The target is a Nudix hydrolase domain-containing protein from the Terrabacteria group. The site is a stretch of its β-strands with the neighbouring helices and loops, and the binder is a 79-residue minibinder.

Target sequence: MVKHSYGKNNWDLPGGKAEENESAEETAKREVHEEVGLEVRVEQLTGIYYDPNYDMHHFVFIANNDNNRVPQPSSPEILECRFCSRDELPKPISDFTCKRIEDALNHDRKHLFHTVGPRQWIE

Starting binder: DPNVKVFRFPRRLLNDKGRDIPIRAIATIELLPDGTYRIVIRVIDAKTGEILSELELRLKNEPKIRLDALIVRPGWHSQ

The two are predicted to dock like this:
């Protein structure tokens, strides 16, 4: 989890927008390294979430930290980063972030495509 | 085609039976003649080429693609 320096100073998943000439795997690896300084192996697409307020499609992936290194804030927008228990997620956090985490950790992938509404904040 | 962007994604998705299926996810964004955008997202069985799931939307603004990583440590499966 990463804590952002902007907005509500909220916790979220690391990630970023896809860039030209970059595969999705390259994008995910680059963004994780830039934000928390980890080299990860991307495994599984767990869901695709459409946010109509921003015309944004979030692709969520499981990524392995095989070398078990400690994440460190590695860009200015990241105040704090750490591994968290699924039962003790840090706050403030949105319902959307919680949904992406719970959907990814459940093995029942009945619905790949989701549409999401305005954030509900858990403080 | 300069009006079309294609994004390819990692090859794995669990099916309803809990087994990994090799997949390819492809997002195609097209600017249409009327100035609107069409996005088509297809999840394809990498072995057979069968379309397993598909979403198509028509939007006024250019859609954006963001990738989020749920980073797990070794042994996370027991949590």
């Amino acid at each position: 989890m990463v804590k952002h320096s902007y907005g509500k100073n909220n916790w979220d998943l690391p990630g970023g927008k896809a860039e030209e000439n970059e595969s999705a795997e390259e994008t995910a690896k680059r963004e994780v390294h830039e934000e928390v300084g980890l080299e990860v192996r991307v495994e599984q697409l767990t869901g695709i979430y459409y946010d109509p307020n921003y015309d944004m499609h979030h692709f969520v992936f499981i990524a392995n930290n095989d070398n078990n290194r400690v994440p460190q804030p590695s860009s200015p927008e990241i105040l704090e980063c750490r591994f968290c228990s699924r039962d003790e997620l840090p706050k403030p956090i949105s319902d959307f972030t919680c949904k992406r985490i719970e959907d990814a950790l459940n093995h029942d992938r009945k619905h790949l495509f989701h549409t999401v509404g305005p954030r509900q904040w858990i403080e | 085609d300069p009006n079309v962007k294609v994004f390819r994604f990692p090859r794995r998705l669990l099916n309803d039976k809990g087994r990994d299926i090799p997949i390819r996810a492809i997002a195609t964004i097209e600017l249409l003649p009327d100035g609107t955008y069409r996005i088509v997202i297809r999840v394809i069985d990498a072995k057979t080429g069968e379309i397993l799931s598909e979403l198509e939307l028509r939007l006024k603004n250019e859609p954006k693609i963001r990738l989020d990583a749920l980073i797990v440590r070794p042994g996370w499966h027991s949590q």

All structures and binding effects here are computed and would need testing in the laboratory. Each round introduces mutations into the running best, which at first is the starting binder.

## Round 1

Quick sanity check on L55F with I71V: gain, loss, or wash?

Prediction: A large loss. Binder Leu55 lies against target Phe113, while Ile71 sits among target Pro14, Val32, Leu38, Val40 and Phe83. The mutations enlarge one hydrophobic side chain and shorten the other. The variant cannot be placed reliably on the target, so its contacts cannot show which is responsible. The starting binder stays.

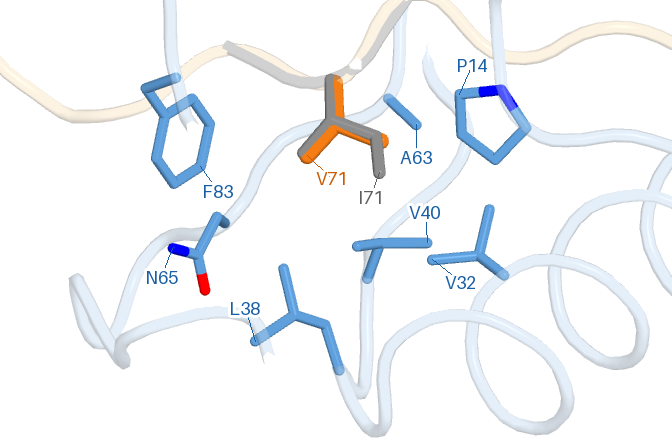
I71V, with the old side chain gray and the new one orange, near target Pro14, Val32, Leu38, Val40 and Phe83 in blue. The close-ups each come from a single predicted structure, whose polar contacts are dashed; the discussion ignores those that don't recur across predictions.

## Round 2

True or false: F9L with R66T would boost the binder's predicted affinity.

Prediction: False; affinity goes down, and the pair is dropped. Binder Phe9 touches target Ala24, Phe59 and Phe61. Arg66 pairs its backbone with target His57 and Phe59, lies along Gly15, Gly16, Met56 and His58, and hydrogen-bonds to the Gly15 backbone. A short, branched threonine may not cover that stretch, but the variant's placement is uncertain and neither mutation is tested alone.

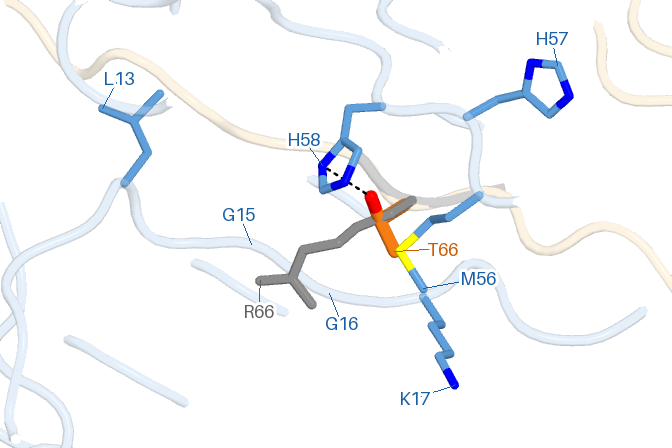
R66T beside target Gly15, Gly16, Met56 and His58.

## Round 3

Will L57H with I71L let the binder engage the target more strongly?

Prediction: No, about as strongly. The binder's new His57 keeps the contact with target Tyr50 and adds a hydrogen bond to the target's own His57. Leu71 retains target Val40 and Phe83 but exchanges Pro14, Val32 and Leu38 for Ala63, Asn64 and Asn65. These may be roughly even trades, and the running best stands.

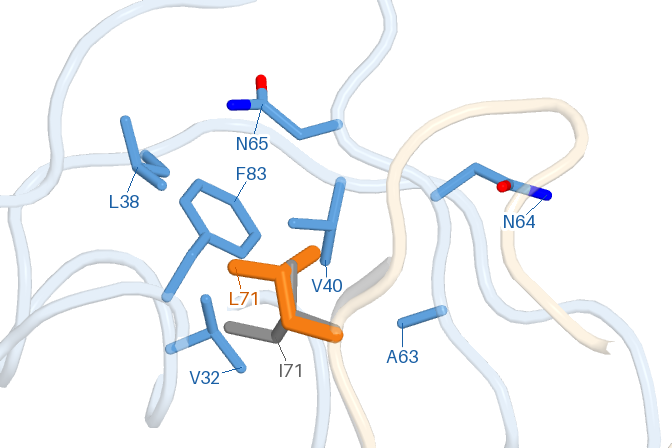
I71L among target Val40, Ala63, Asn64, Asn65 and Phe83.

## Round 4

Suppose F9W and E54D are introduced. What happens to binding?

Prediction: Probably little change, so neither is kept. Binder Trp9 meets the same target residues as phenylalanine, Ala24, Phe59 and Phe61, suggesting that the larger ring fits but has little to add. Binder position 54 only grazes target Phe113 with either acidic side chain.

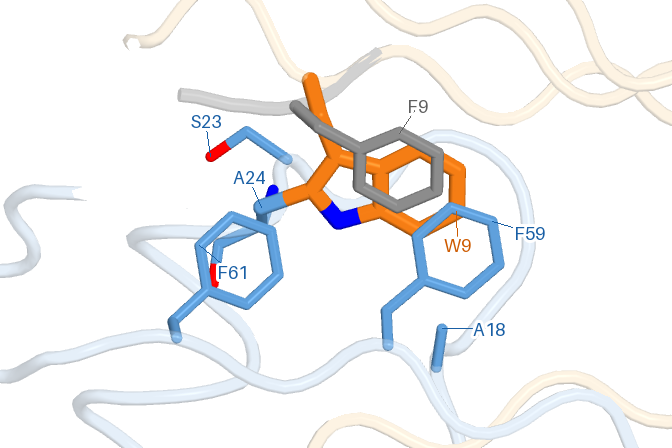
F9W beside target Ala24, Phe59 and Phe61.

## Round 5

Would swapping the running best for the A27V and I41S variant improve our hit?

Prediction: No, a setback, and the swap is not made. Binder Ile41 rests against target Ile48, His57, Phe59 and Phe113, whereas serine reaches only Phe113. Val27 makes fuller contact with target Phe59 than alanine does. A small polar residue probably leaves this largely hydrophobic patch poorly covered, although hydrogen bonds to target Tyr54 and Asp55 also disappear elsewhere.

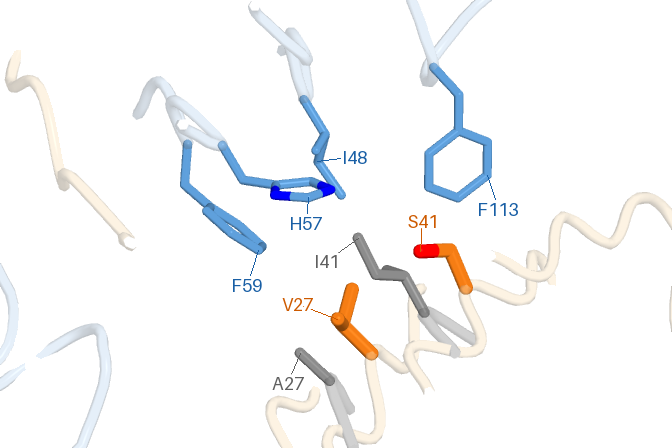
I41S and A27V with target Ile48, His57, Phe59 and Phe113.

## Round 6

A quick check on L57S with P74N: gain, loss, or wash?

Prediction: A wash. Serine at binder position 57 gives up leucine's contact with target Tyr50. In the binder's loop, Asn74 only brushes target Asp66 and Asn68, against which proline rests. Both sets of contacts seem to contribute little, and the running best is unchanged.

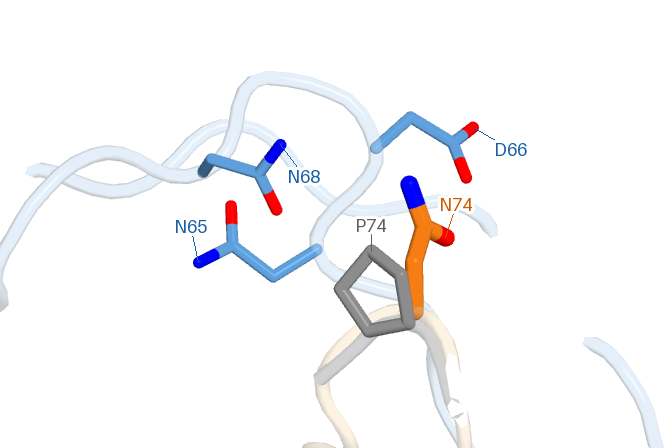
P74N near target Asn65, Asp66 and Asn68.

## Round 7

True or false: D20L with A69F would raise the computed affinity.

Prediction: True, affinity goes up, and this becomes the running best. Binder Ala69 offers only a backbone hydrogen bond to target Pro14. Phenylalanine keeps that bond and reaches target Gly15, Thr27, Ala28, Val32, Val42, Phe61 and Ala63, a mostly nonpolar pocket between helix and strands. Filling it is a plausible source of the gain, but Leu20 also settles against target Gln44, which aspartate hardly reaches, so the credit belongs to the pair.

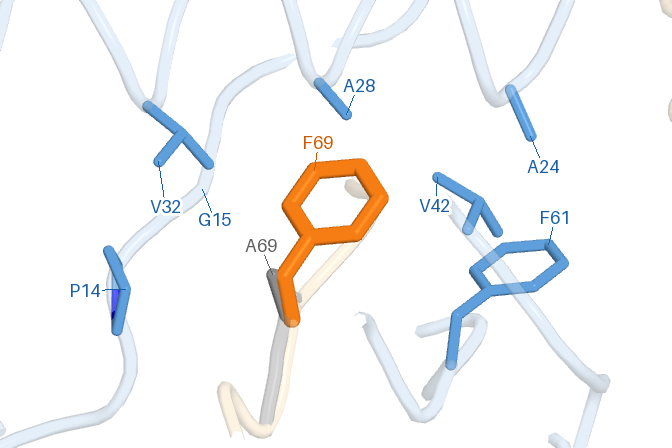
A69F among target Pro14, Ala28, Val32, Val42 and Phe61.

## Round 8

Will R12K with F69R make the binder hold the target more strongly?

Prediction: No, far less strongly, and both are discarded. Binder Arg12 bonds through its backbone to target Leu45 and sits near the like-charged target Arg41; lysine preserves that charge. F69R is more drastic, putting a charge where a ring fills a hydrophobic pocket. The cost of burying it could explain the loss, though no dependable model of this complex emerges.

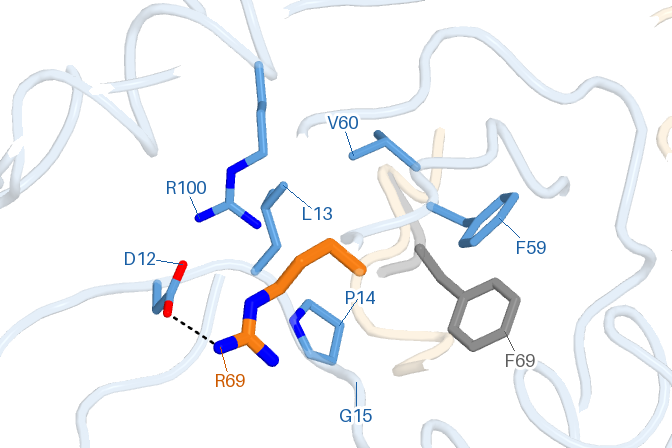
F69R with target Asp12, Leu13, Pro14, Phe59 and Arg100.

## Round 9

Suppose the binder takes on L20T and E62R. How does binding respond?

Prediction: It probably changes very little, and the running best stays. Binder Thr20 loses most of leucine's contact with target Gln44, while position 62 skims target Asp55 whichever charge it carries. That Leu20 is so easily replaced hints that Phe69 matters more in round 7.

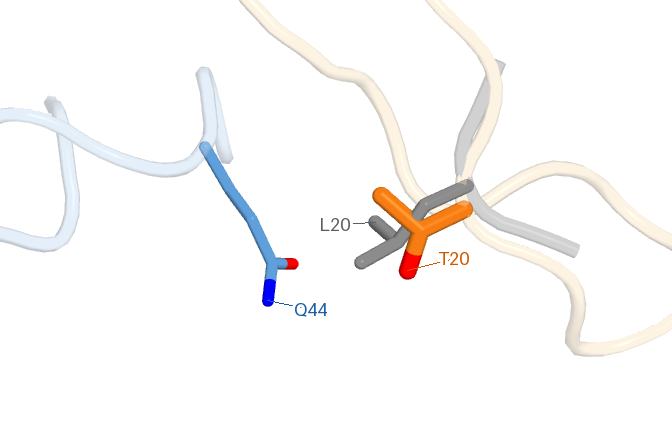
L20T beside target Gln44.

## Round 10

Would replacing the running best with the A27I and L70I variant improve our hit?

Prediction: No, a setback, so neither carries forward. Binder Ile27 gains contact with target Phe59. Ile70 keeps the backbone bonds to target Phe61 and Ala63 and the contact with Ile62, but trades Leu105 for Leu13 and Val60. Binder Arg11 also loses its hydrogen bond to target Val42. Branching near the backbone may fit poorly at either mutated position, but the contacts give no clear cause.

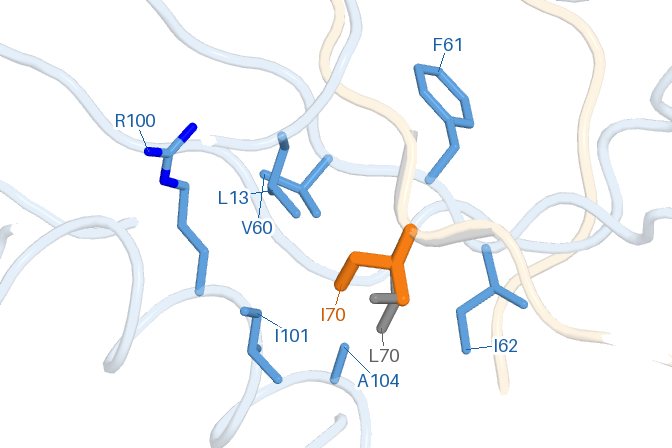
L70I among target Leu13, Val60, Phe61 and Ile62.

## Round 11

Quick sanity check on K5R with F7W: gain, loss, or wash?

Prediction: A wash, and neither is adopted. Binder Arg5 adds a salt bridge to target Glu20, which lysine already touches. Trp7 keeps phenylalanine's contacts with target Ala18 and Glu20, loses Glu19 and hydrogen-bonds to the Ala18 backbone. New polar bonds on this target loop may do little more than replace bonds to water.

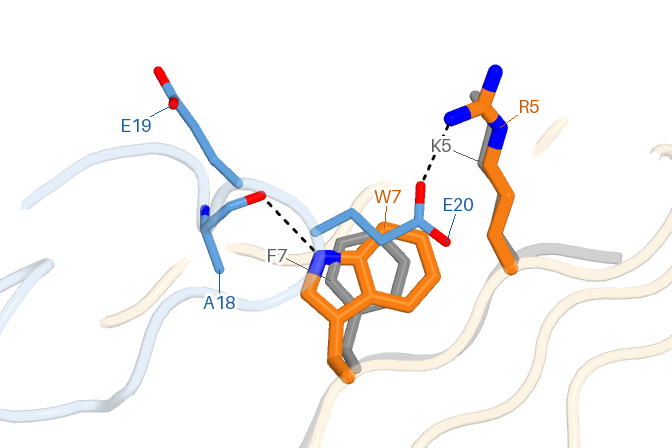
F7W and K5R beside target Ala18, Glu19 and Glu20.

## Round 12

True or false: F7T with L13Y would boost the modelled affinity.

Prediction: False; affinity falls, and the running best holds. Binder Phe7 covers target Ala18, Glu19 and Glu20, whereas threonine makes no lasting contact. Nearby binder Lys5 and Phe9 lose packing too. Tyr13 forms a backbone bond with target Leu45, which leucine scarcely touches. The target loop may need a broad ring against it, although an effect of L13Y cannot be excluded.

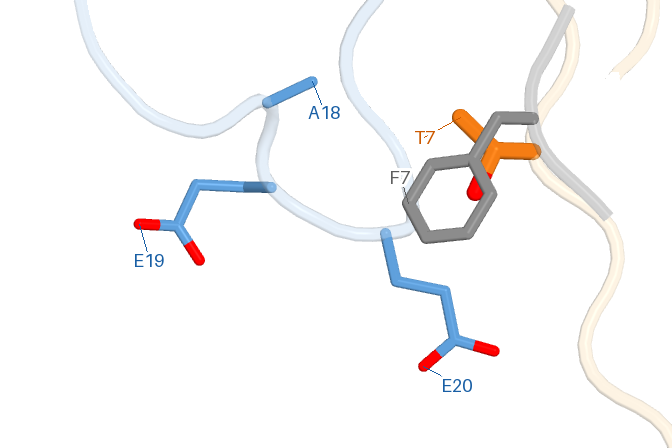
F7T beside target Ala18, Glu19 and Glu20.

## Round 13

Will R11A with R73P let the binder engage the target more strongly?

Prediction: Yes, more strongly, and both join the running best. Binder Arg11 forms a salt bridge with target Glu25, hydrogen-bonds to the Val42 backbone and touches Val42 and Phe61; alanine keeps only Phe61. Pro73 gives up arginine's contact with target Phe83 and just grazes Asn65. These lost contacts do not explain the gain. Perhaps proline steadies the loop, or fewer flexible side chains must be immobilized.

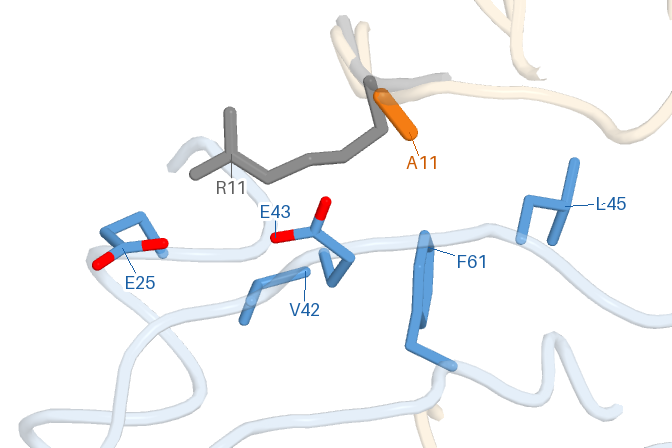
R11A near target Glu25, Val42 and Phe61.

## Round 14

Suppose K5Y and R66K enter the binder. What happens to its binding?

Prediction: Probably little change, and the pair is set aside. Binder Tyr5 touches target Glu20 as lysine does. Lys66 loses arginine's contacts with target Gly15 but still lies along Gly16, Met56 and His58, with its backbone pairing intact. A long, positively charged side chain appears sufficient here, which would also fit the threonine result in round 2.

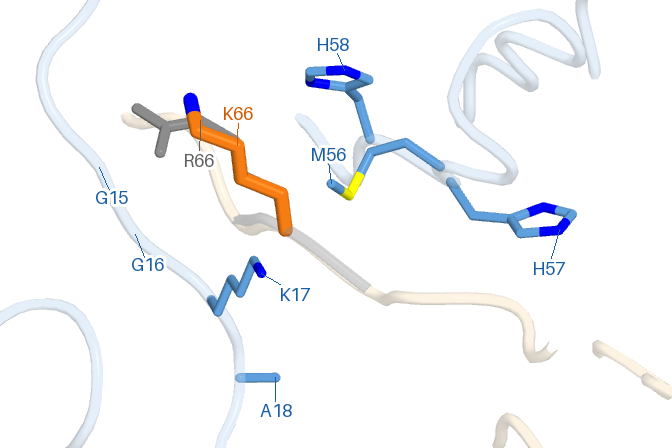
R66K beside target Gly15, Gly16, Met56 and His58.

## Round 15

Would swapping the running best for the L59E and S78P variant improve our hit?

Prediction: Yes, an improvement, and both carry forward. Binder Leu59 hardly reaches target Tyr50 and His57, while glutamate hydrogen-bonds to both and rests against Tyr50. A carboxylate suits these donors, perhaps enough to offset the nearby negative charge of target Asp55. Pro78 loses serine's backbone bond to target His107, but may still contribute by stiffening the binder's tail.

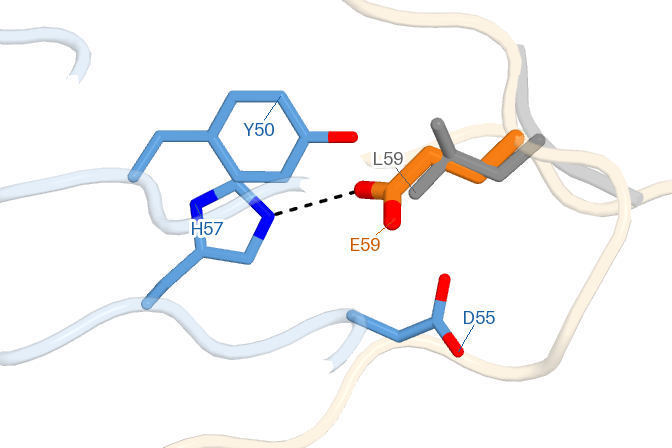
L59E with target Tyr50, Asp55 and His57.

## Round 16

A quick check on F9L with N61E: gain, loss, or wash?

Prediction: A wash, leaving the running best in place. Binder Leu9 keeps target Ala24 and Phe59 but loses Ala18 and Phe61, and Glu61 touches target Asp55 as asparagine does. Position 9 seems to accept several hydrophobic shapes. This points toward R66T as the cause in round 2, although the surrounding binder now differs.

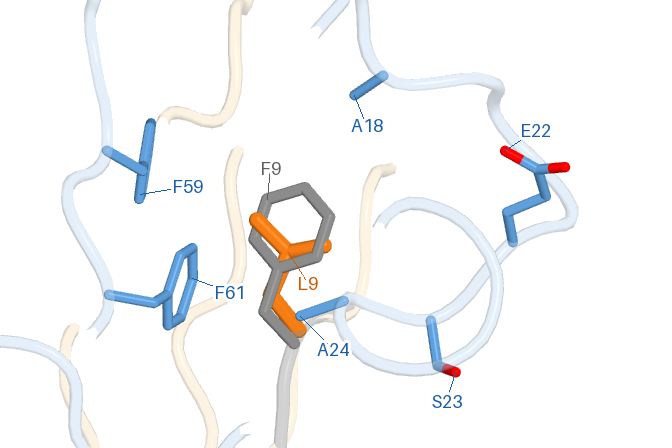
F9L near target Ala18, Ala24, Phe59 and Phe61.

## Round 17

True or false: F69L with W76F would increase the predicted affinity.

Prediction: False; affinity goes down, and neither is kept. Binder Leu69 still touches target Ala28, Val32 and Phe61, but no longer Gly15, Thr27, Val42 or Ala63. Phe76 retains target Leu105 and loses tryptophan's contact with Ile62. Both replacements are hydrophobic but smaller, so reduced filling is a likely cause, with the share of each unresolved.

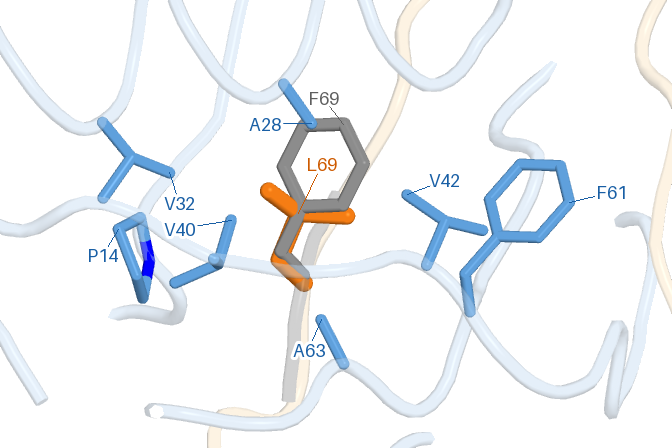
F69L among target Ala28, Val32, Val42, Phe61 and Ala63.

## What this target wants

The overall best is the round 15 design, carrying R11A, D20L, L59E, A69F, R73P and S78P. Its predicted binding is far better than the starting binder's, and its interface is modelled with confidence.

Best sequence: DPNVKVFRFPARLLNDKGRLIPIRAIATIELLPDGTYRIVIRVIDAKTGEILSELELREKNEPKIRLDFLIVPPGWHPQ

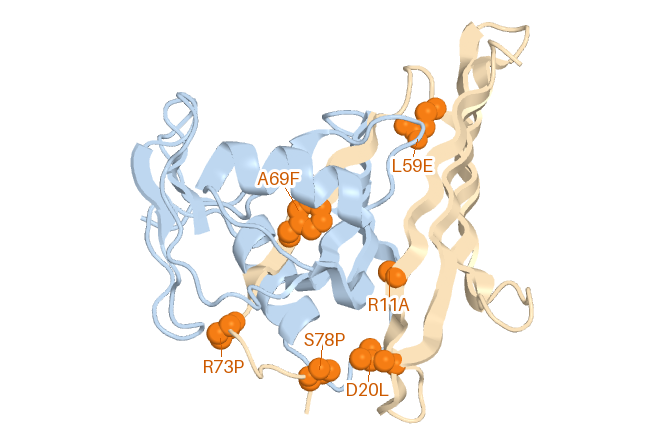
The whole final complex, with the target pale blue, the binder pale orange and side chains that differ from the start as orange spheres.

The predictions favor a binder strand, Lys64 to Val72, whose backbone pairs with the target on both sides. Along it, they favor a large aromatic side chain at 69, a long basic one at 66, and isoleucine or leucine at 71. Binder Asp68, which is never varied, adds a salt bridge to target Arg100.

Around that strand, the better-ranked binders have an aromatic ring at 7, a sizeable hydrophobic residue at 9, isoleucine at 41, and a hydrogen-bond acceptor at 59 facing target Tyr50 and His57. Alanine at 11 and prolines at 73 and 78 accompany predicted gains for less obvious reasons, while binder positions 5, 54, 57, 61, 62 and 74 tolerate the replacements tried.

The predictions argue against a charge or a smaller side chain at 69, and against short polar residues at 7, 41 and 66. Branched replacements at 27, isoleucine at 70 and especially the L55F and I71V combination also call for caution. Because the mutations come in pairs, each single-position preference remains an inference.